# Designing a nanobody against an HxlR family regulator

The target is an HxlR family transcriptional regulator from Campylobacterales.

Target sequence, possibly a single domain: MIKFNNKEYSSSSEIFFDIFNDRLKLMIIWYLKNSTLRFKELFEYLQPITKKTLTIKLKELEQLNLIHRKAFADVPPKVEYSLTEYGNNLKPVIDEILIWSQTYAKTFGETISEDLK

Starting nanobody binder, numbered sequentially: QVQLQESGGGLVQPGGSLRLSCAASGTIFSFFLMGWYRQAPGKERELVASIPIAGRPIYAESVEGRFTISRDNVKNTLYLQMNSLKPEDTAMYYCRDFFFDSWGQGTQVTVSS

Here is the predicted structure of the unmutated complex.
Amino acid sequence: MIKFNNKEYSSSSEIFFDIFNDRLKLMIIWYLKNSTLRFKELFEYLQPITKKTLTIKLKELEQLNLIHRKAFADVPPKVEYSLTEYGNNLKPVIDEILIWSQTYAKTFGETISEDLK
Amino acid sequence: QVQLQESGGGLVQPGGSLRLSCAASGTIFSFFLMGWYRQAPGKERELVASIPIAGRPIYAESVEGRFTISRDNVKNTLYLQMNSLKPEDTAMYYCRDFFFDSWGQGTQVTVSS
Repeated sequence: MIKFNNKEYSSSSEIFFDIFNDRLKLMIIWYLKNSTLRFKELFEYLQPITKKTLTIKLKELEQLNLIHRKAFADVPPKVEYSLTEYGNNLKPVIDEILIWSQTYAKTFGETISEDLK
Repeated sequence: QVQLQESGGGLVQPGGSLRLSCAASGTIFSFFLMGWYRQAPGKERELVASIPIAGRPIYAESVEGRFTISRDNVKNTLYLQMNSLKPEDTAMYYCRDFFFDSWGQGTQVTVSS
């Protein structure tokens, strides 16, 4: 039994599925993998999404200590997001998801390959 | 992981057009987020345009309305259509795959009369 964030889990792997119960938070991590991005950039990259939904997901990730939020006193105000050390620890995980998915789709997906055309 | 090769640069007069291409090769392709950067002599490399796999592209303010980023996912090729070129667009242009943090070698664009 593991207690985390006022919840109890039978195993630590359940924490991952609870955090990433939809793809939006993981996609935000993907976009921040090698970039510091502004709210506006994430909003455009994640369309169709509302600003309300993006704000909620970013706050959740910040509270989980997976991203940093930095506000600048500009006019208009600028807000930037980047991965924390713990957010960066997800980079190898998202790399393996891509590798597995691409290999799997090549094997079992119906493909019209450029090599066959 | 991914290798990128730019082409389509050259010498063009102000007001002219060029279309840059970036061919991607390798064993694993993300295309999650791709972009074009440029670097003029003595200046820092800057983002010109970026395109996510499913969302909306972003443009630097200096090129918005003149440049169009696009991709062909069948050919694994990224494009930059550059219209109404100005002397300040003169730079080496680089293609980037953000997921792998991979860069091409660049293609020179020179806008002069």

All structures and binding outcomes here are computed predictions, not measurements.

## 1. Ile58Tyr

The binder's Ile58, in CDR2, rests against the target's Glu41, Glu44 and Tyr45. How does a larger, aromatic residue fare?

Result: The design underperforms the starting nanobody by a wide margin in silico. No reliable binding arrangement emerges, so the cause is unclear.

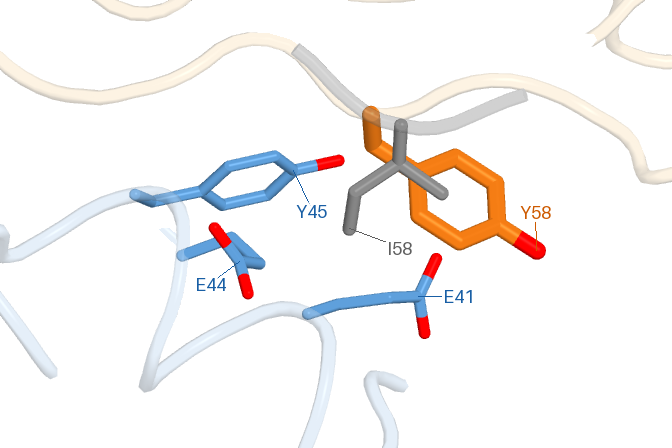
Ile58Tyr beside Glu41, Glu44 and Tyr45, with the old side chain gray, the new one orange and target residues blue. Here and below, any dashes link polar atoms that lie close in one sampled model; the text counts only contacts that most of the models share.

## 2. Ala54Leu and Gly55Arg

In CDR2, Ala54 grazes the target's Gln47, while Gly55 brushes Glu44, Tyr45 and Gln47. What happens when both grow?

Result: The pair is predicted to diminish binding sharply, leaving no dependable model of the complex. The loop may lack room, though neither edit is tested alone.

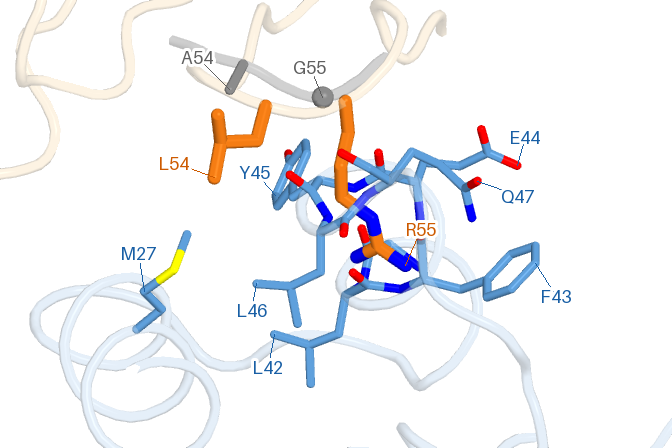
Ala54Leu and Gly55Arg laid onto the earlier pose, near target Glu44, Tyr45 and Gln47.

## 3. Ile58Leu

Ile58 lies against the target's Glu41, Glu44 and Tyr45. Does moving its branch point matter?

Result: The design matches the incumbent, the best so far, in silico and is not kept. Leucine touches the same residues, suggesting that the exact branching is unimportant.

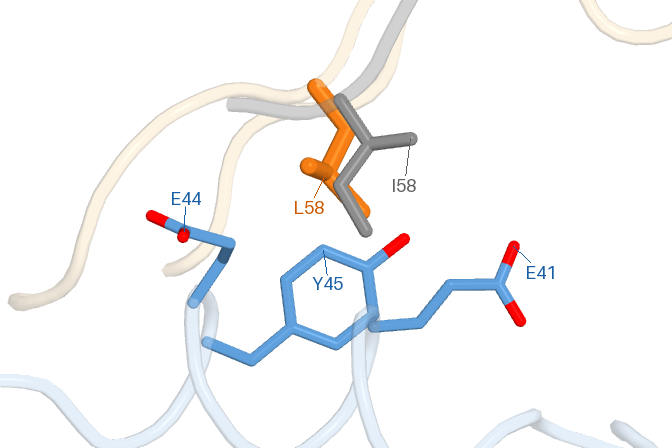
Ile58Leu beside target Glu41, Glu44 and Tyr45.

## 4. Phe29Tyr and Arg56Pro

The backbone of CDR1's Phe29 hydrogen-bonds to the target's Gln102. CDR2's Arg56 contacts the target's Gln47 and holds Glu44 through a salt bridge and a backbone hydrogen bond. What do these edits do together?

Result: The design badly underperforms in silico, with no credible placement on the target. Proline, rigid and lacking an amide hydrogen, may disrupt the backbone pairing, but the tyrosine could also contribute.

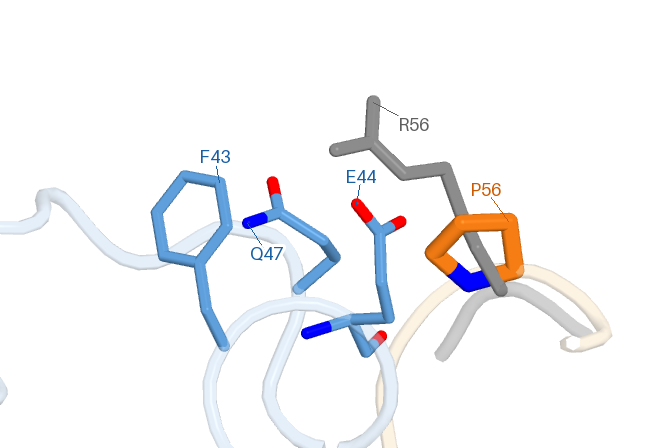
Arg56Pro laid onto the earlier pose, near target Phe43, Glu44 and Gln47.

## 5. Phe32Met

CDR1's Phe32 sits against the target's Trp30 and Tyr31. How does a flexible hydrophobic chain compare with the ring?

Result: The edit is predicted to diminish binding. Methionine keeps Trp30 and reaches the target's Leu98 but loses Tyr31, and the binder's Ser50 stops packing against target Tyr45. A flat ring probably fits this aromatic patch better.

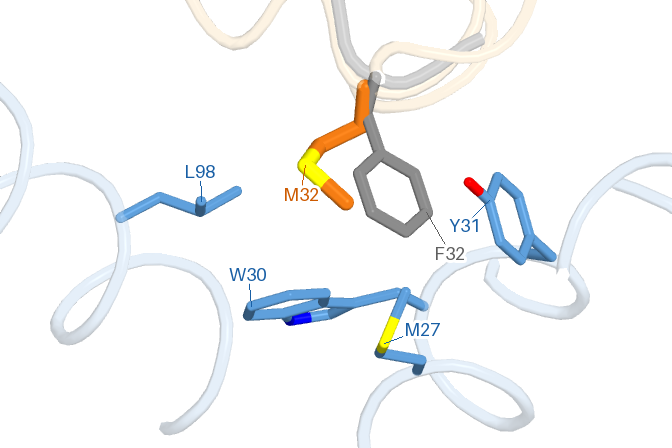
Phe32Met among target Met27, Trp30, Tyr31 and Leu98.

## 6. Phe29Asn

Phe29 bonds to the target's Gln102 through its backbone. What follows from a small, polar side chain?

Result: Predicted binding is essentially unchanged, and the incumbent stays. Asparagine preserves the backbone bond, so the ring appears dispensable.

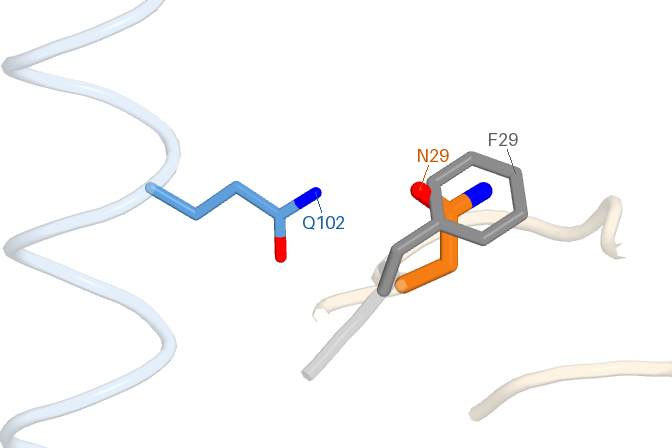
Phe29Asn beside target Gln102.

## 7. Asp101Thr

CDR3's Asp101 leans on the target's Asn34. What is the effect of a neutral, branched replacement?

Result: A steep drop in binding is predicted, and the complex cannot be modelled with confidence. One lost contact hardly explains this; aspartate might also support the loop's shape.

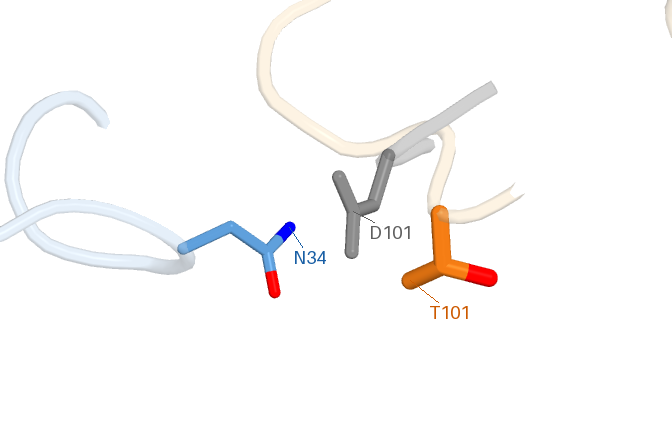
Asp101Thr laid onto the earlier pose, near target Asn34.

## 8. Phe99His

CDR3's Phe99 nestles among the target's Trp30, Lys33, Ile94, Asp95 and Leu98, its backbone bonding to Lys33 and Asn34. How does a polar ring fare?

Result: The edit is predicted to boost binding, and this design becomes the incumbent. Histidine loses Ile94 but keeps the other contacts and adds hydrogen bonds to Trp30 and Asp95. The binder's Phe32 also gains target Met27. Histidine likely satisfies polar groups that phenylalanine can only cover.

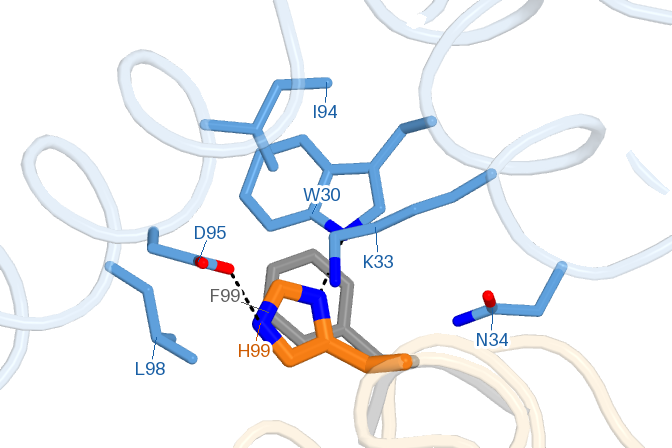
Phe99His among target Trp30, Lys33, Asn34, Ile94, Asp95 and Leu98.

## 9. Phe98His and His99Phe

Phe98's backbone bonds to the target's Asn34, while His99's ring bonds to Trp30 and Asp95. What if these binder neighbors trade places?

Result: The swap underperforms in silico. His98 adds a hydrogen bond to target Ser35, but position 99 loses both ring bonds. The binder's Ile28 and Ser30 also slip off target Leu98, and Ser50 loses its packing with Tyr45. Histidine seems more useful at 99, although the two effects are entangled.

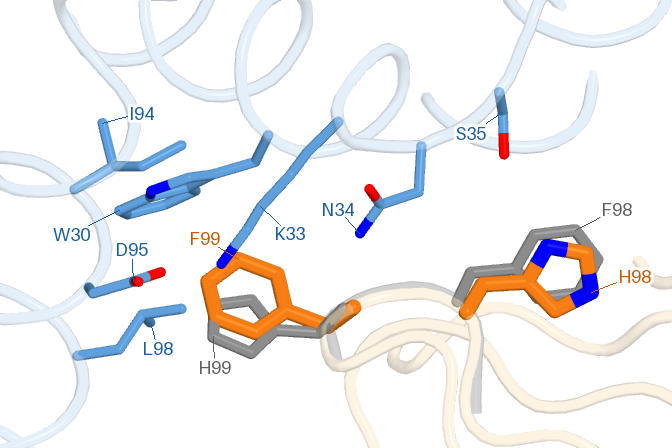
Phe98His and His99Phe near target Trp30, Asn34, Ser35 and Asp95.

## 10. Leu33Phe

CDR1's Leu33 touches the target's Tyr31 and Tyr45. How does a ring fare beside these tyrosines?

Result: Binding is predicted to diminish greatly. Phenylalanine keeps both contacts, and the binder's Ile53 gains target Trp30 and Tyr31. However, the binder's Phe32 loses Met27 and Tyr31, and Ser30 loses Leu98. The extra bulk probably displaces neighboring parts of CDR1.

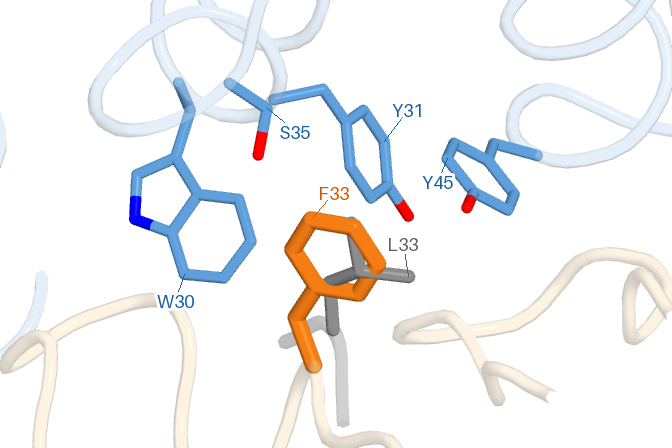
Leu33Phe among target Trp30, Tyr31, Ser35 and Tyr45.

## 11. Thr27Gln

CDR1's Thr27 only skims the target's Gln102. What does a longer polar chain do?

Result: The design ties with the incumbent in silico and is set aside. Glutamine merely brushes target Gln102 and Lys106, consistent with a peripheral position.

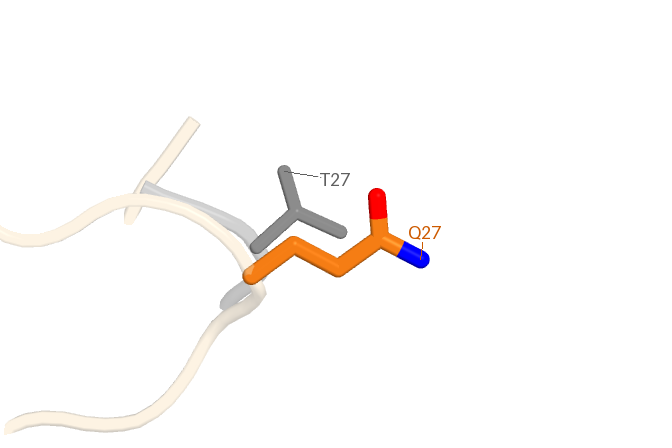
Thr27Gln, with no target residue close enough to be drawn.

## 12. Phe32Gln

Phe32 now contacts the target's Met27, Trp30 and Tyr31. How does an amide compare?

Result: This design underperforms in silico. Glutamine makes no lasting contact, and the binder's Ser30 leaves target Leu98. Together with the methionine result, this suggests that the patch prefers an aromatic partner.

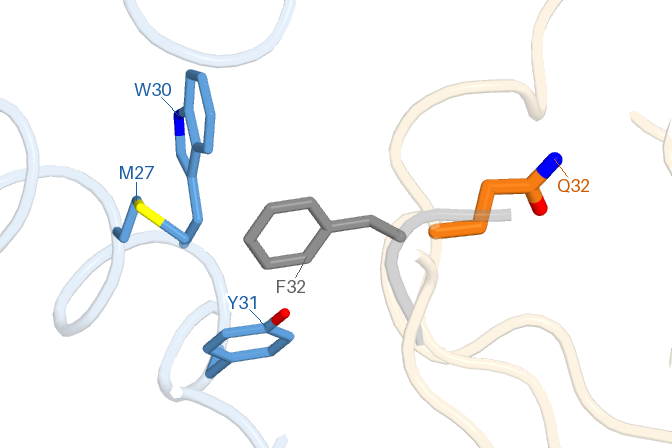
Phe32Gln beside target Met27, Trp30 and Tyr31.

## 13. Ile58Tyr and Phe98Ala

Ile58 contacts the target's Glu41, Glu44 and Tyr45, and Phe98 bonds to Asn34 through its backbone. What happens when one grows and the other shrinks?

Result: The design outperforms the incumbent in silico and replaces it. Tyr58 keeps isoleucine's contacts and adds packing and a hydrogen bond with target Lys40. Ala98 retains the backbone bond, and the binder's Arg96 gains a hydrogen bond to target Ser35.

Neither edit earns sole credit. Ile58Tyr fared poorly in design 1, so its effect seems to depend on Ala98, His99 or both.

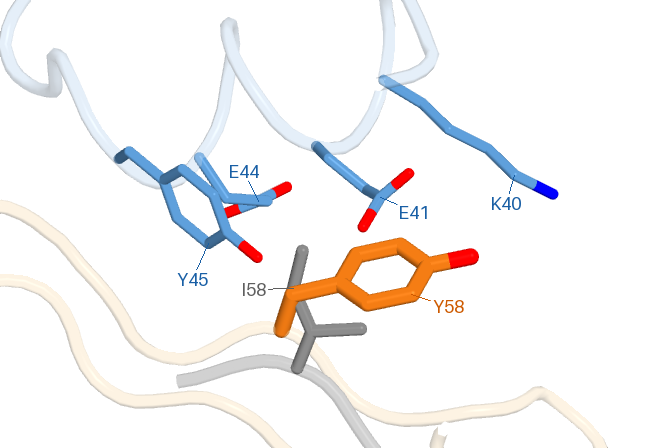
Ile58Tyr beside target Lys40, Glu41, Glu44 and Tyr45.

## 14. Arg96Ala

CDR3's Arg96 hydrogen-bonds to the target's Ser35 and the backbone of Asn34. What follows from trimming it to a methyl group?

Result: The edit is predicted to diminish binding severely, and no trustworthy complex forms. Alanine's side chain can make neither bond, suggesting that arginine anchors CDR3 to this target loop.

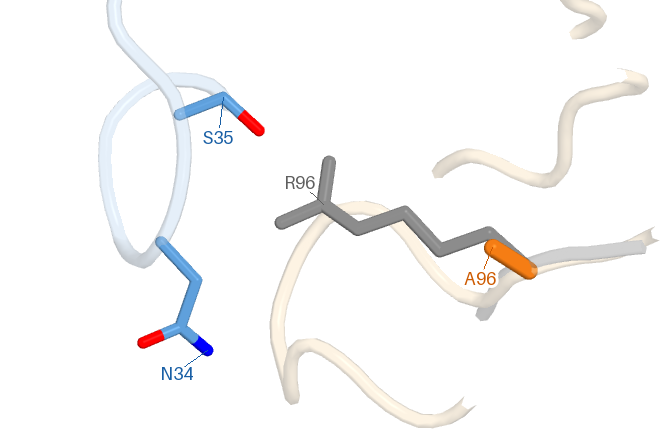
Arg96Ala laid onto the earlier pose, near target Asn34 and Ser35.

## 15. Ser30Gly

CDR1's Ser30 rests on the target's Leu98. Does removing so small a side chain matter?

Result: In silico, the design underperforms. Glycine holds no stable contact, and the binder's Phe32 loses target Met27. Added flexibility may loosen the loop.

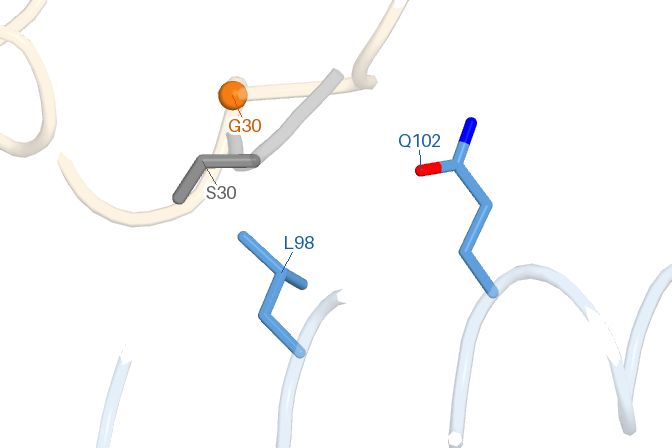
Ser30Gly near target Leu98 and Gln102.

## 16. Arg56Phe

Arg56 touches the target's Gln47 and binds Glu44 through both charge and backbone. How does an aromatic residue fare?

Result: The design heavily underperforms in silico, with its placement left uncertain. A bulky, nonpolar ring may suit this polar surface poorly.

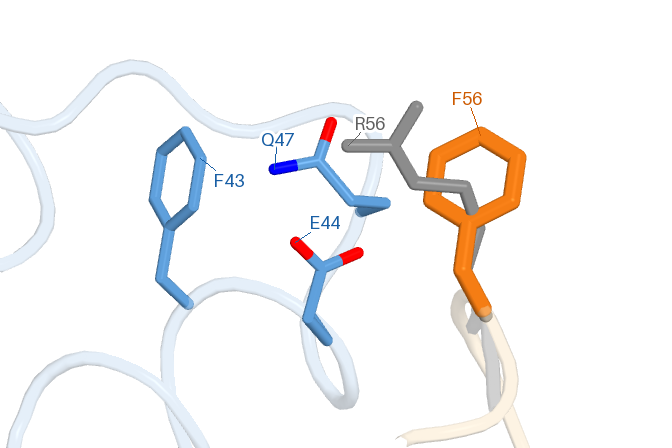
Arg56Phe laid onto the earlier pose, near target Phe43, Glu44 and Gln47.

## 17. Arg56Gln and Tyr58Phe

Arg56 forms a salt bridge with the target's Glu44, and Tyr58 hydrogen-bonds to Lys40. What happens without the charge and the hydroxyl?

Result: Predicted binding holds about level, and the incumbent remains. Both interactions disappear, yet Gln56 keeps the backbone bond and packing with target Glu44 and Gln47. Phe58 loses Glu44 but still touches Lys40, Glu41 and Tyr45. Backbone pairing and packing appear to matter more than the lost interactions.

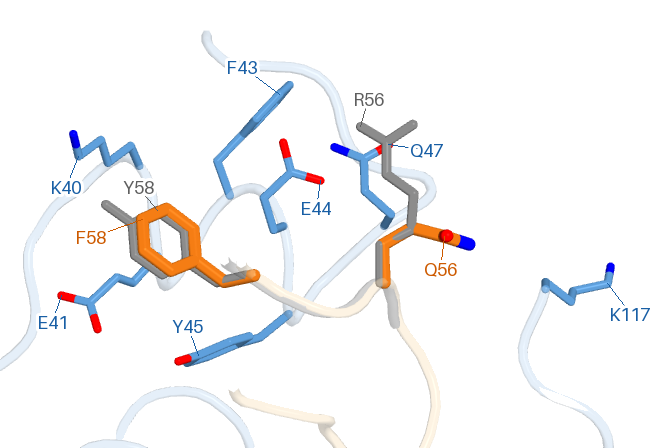
Arg56Gln and Tyr58Phe near target Lys40, Glu41, Glu44, Tyr45 and Gln47.

## 18. Gly55Phe

Gly55 now shares a backbone hydrogen bond with the target's Tyr45. What does adding a ring do?

Result: The edit is predicted to diminish binding drastically, and no convincing arrangement is found. Like design 2, this suggests that the close backbone approach leaves little room for a large side chain.

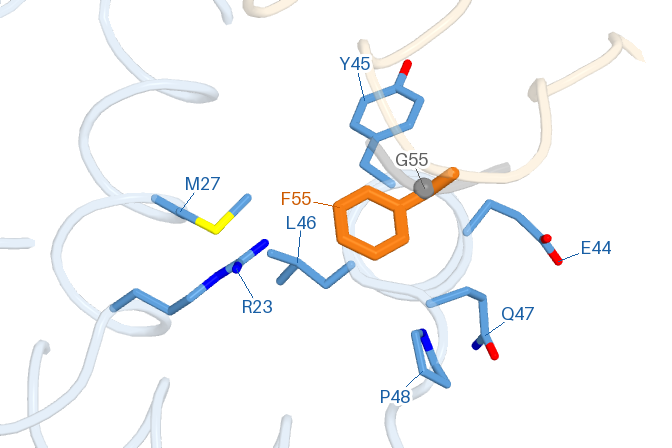
Gly55Phe laid onto the earlier pose, near target Glu44, Tyr45, Leu46 and Gln47.

## What this target wants

Design 13, carrying Ile58Tyr, Phe98Ala and Phe99His, is the best overall. It far outperforms the starting nanobody in silico, though its predicted interface is only moderately confident.

Final sequence: QVQLQESGGGLVQPGGSLRLSCAASGTIFSFFLMGWYRQAPGKERELVASIPIAGRPYYAESVEGRFTISRDNVKNTLYLQMNSLKPEDTAMYYCRDAHFDSWGQGTQVTVSS

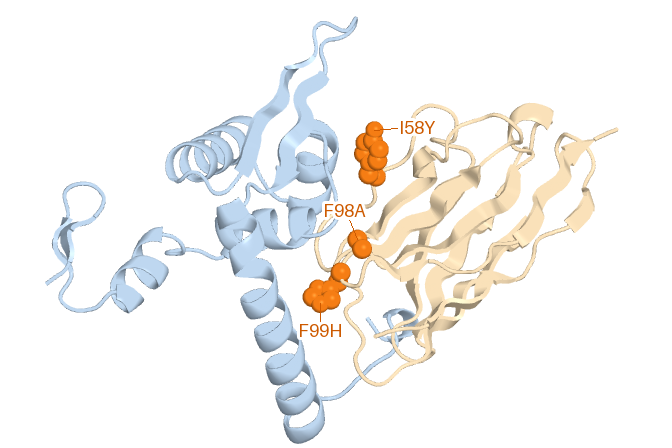
The final complex, with the target pale blue, the binder pale orange and the changed side chains as orange spheres.

In CDR3, the predictions favor histidine at 99, bonding to the target's Trp30 and Asp95, with Arg96 and Asp101 beside target Asn34. Position 98 contributes through its backbone and can be small.

In CDR1, they favor an aromatic ring at 32 against the target's Met27, Trp30 and Tyr31, leucine at 33, and serine at 30 against target Leu98. Binder positions 27 and 29 tolerate polar replacements.

In CDR2, they favor glycine at 55 and a long polar residue at 56, pairing backbones with the target's Tyr45 and Glu44. An aromatic residue at 58 suits the surface around target Lys40, but only in the company of Ala98 and His99 among these designs.

The predictions argue against bulk at binder positions 33 and 55, phenylalanine or probably proline at 56, and giving up Ser30, Phe32, Arg96 or Asp101.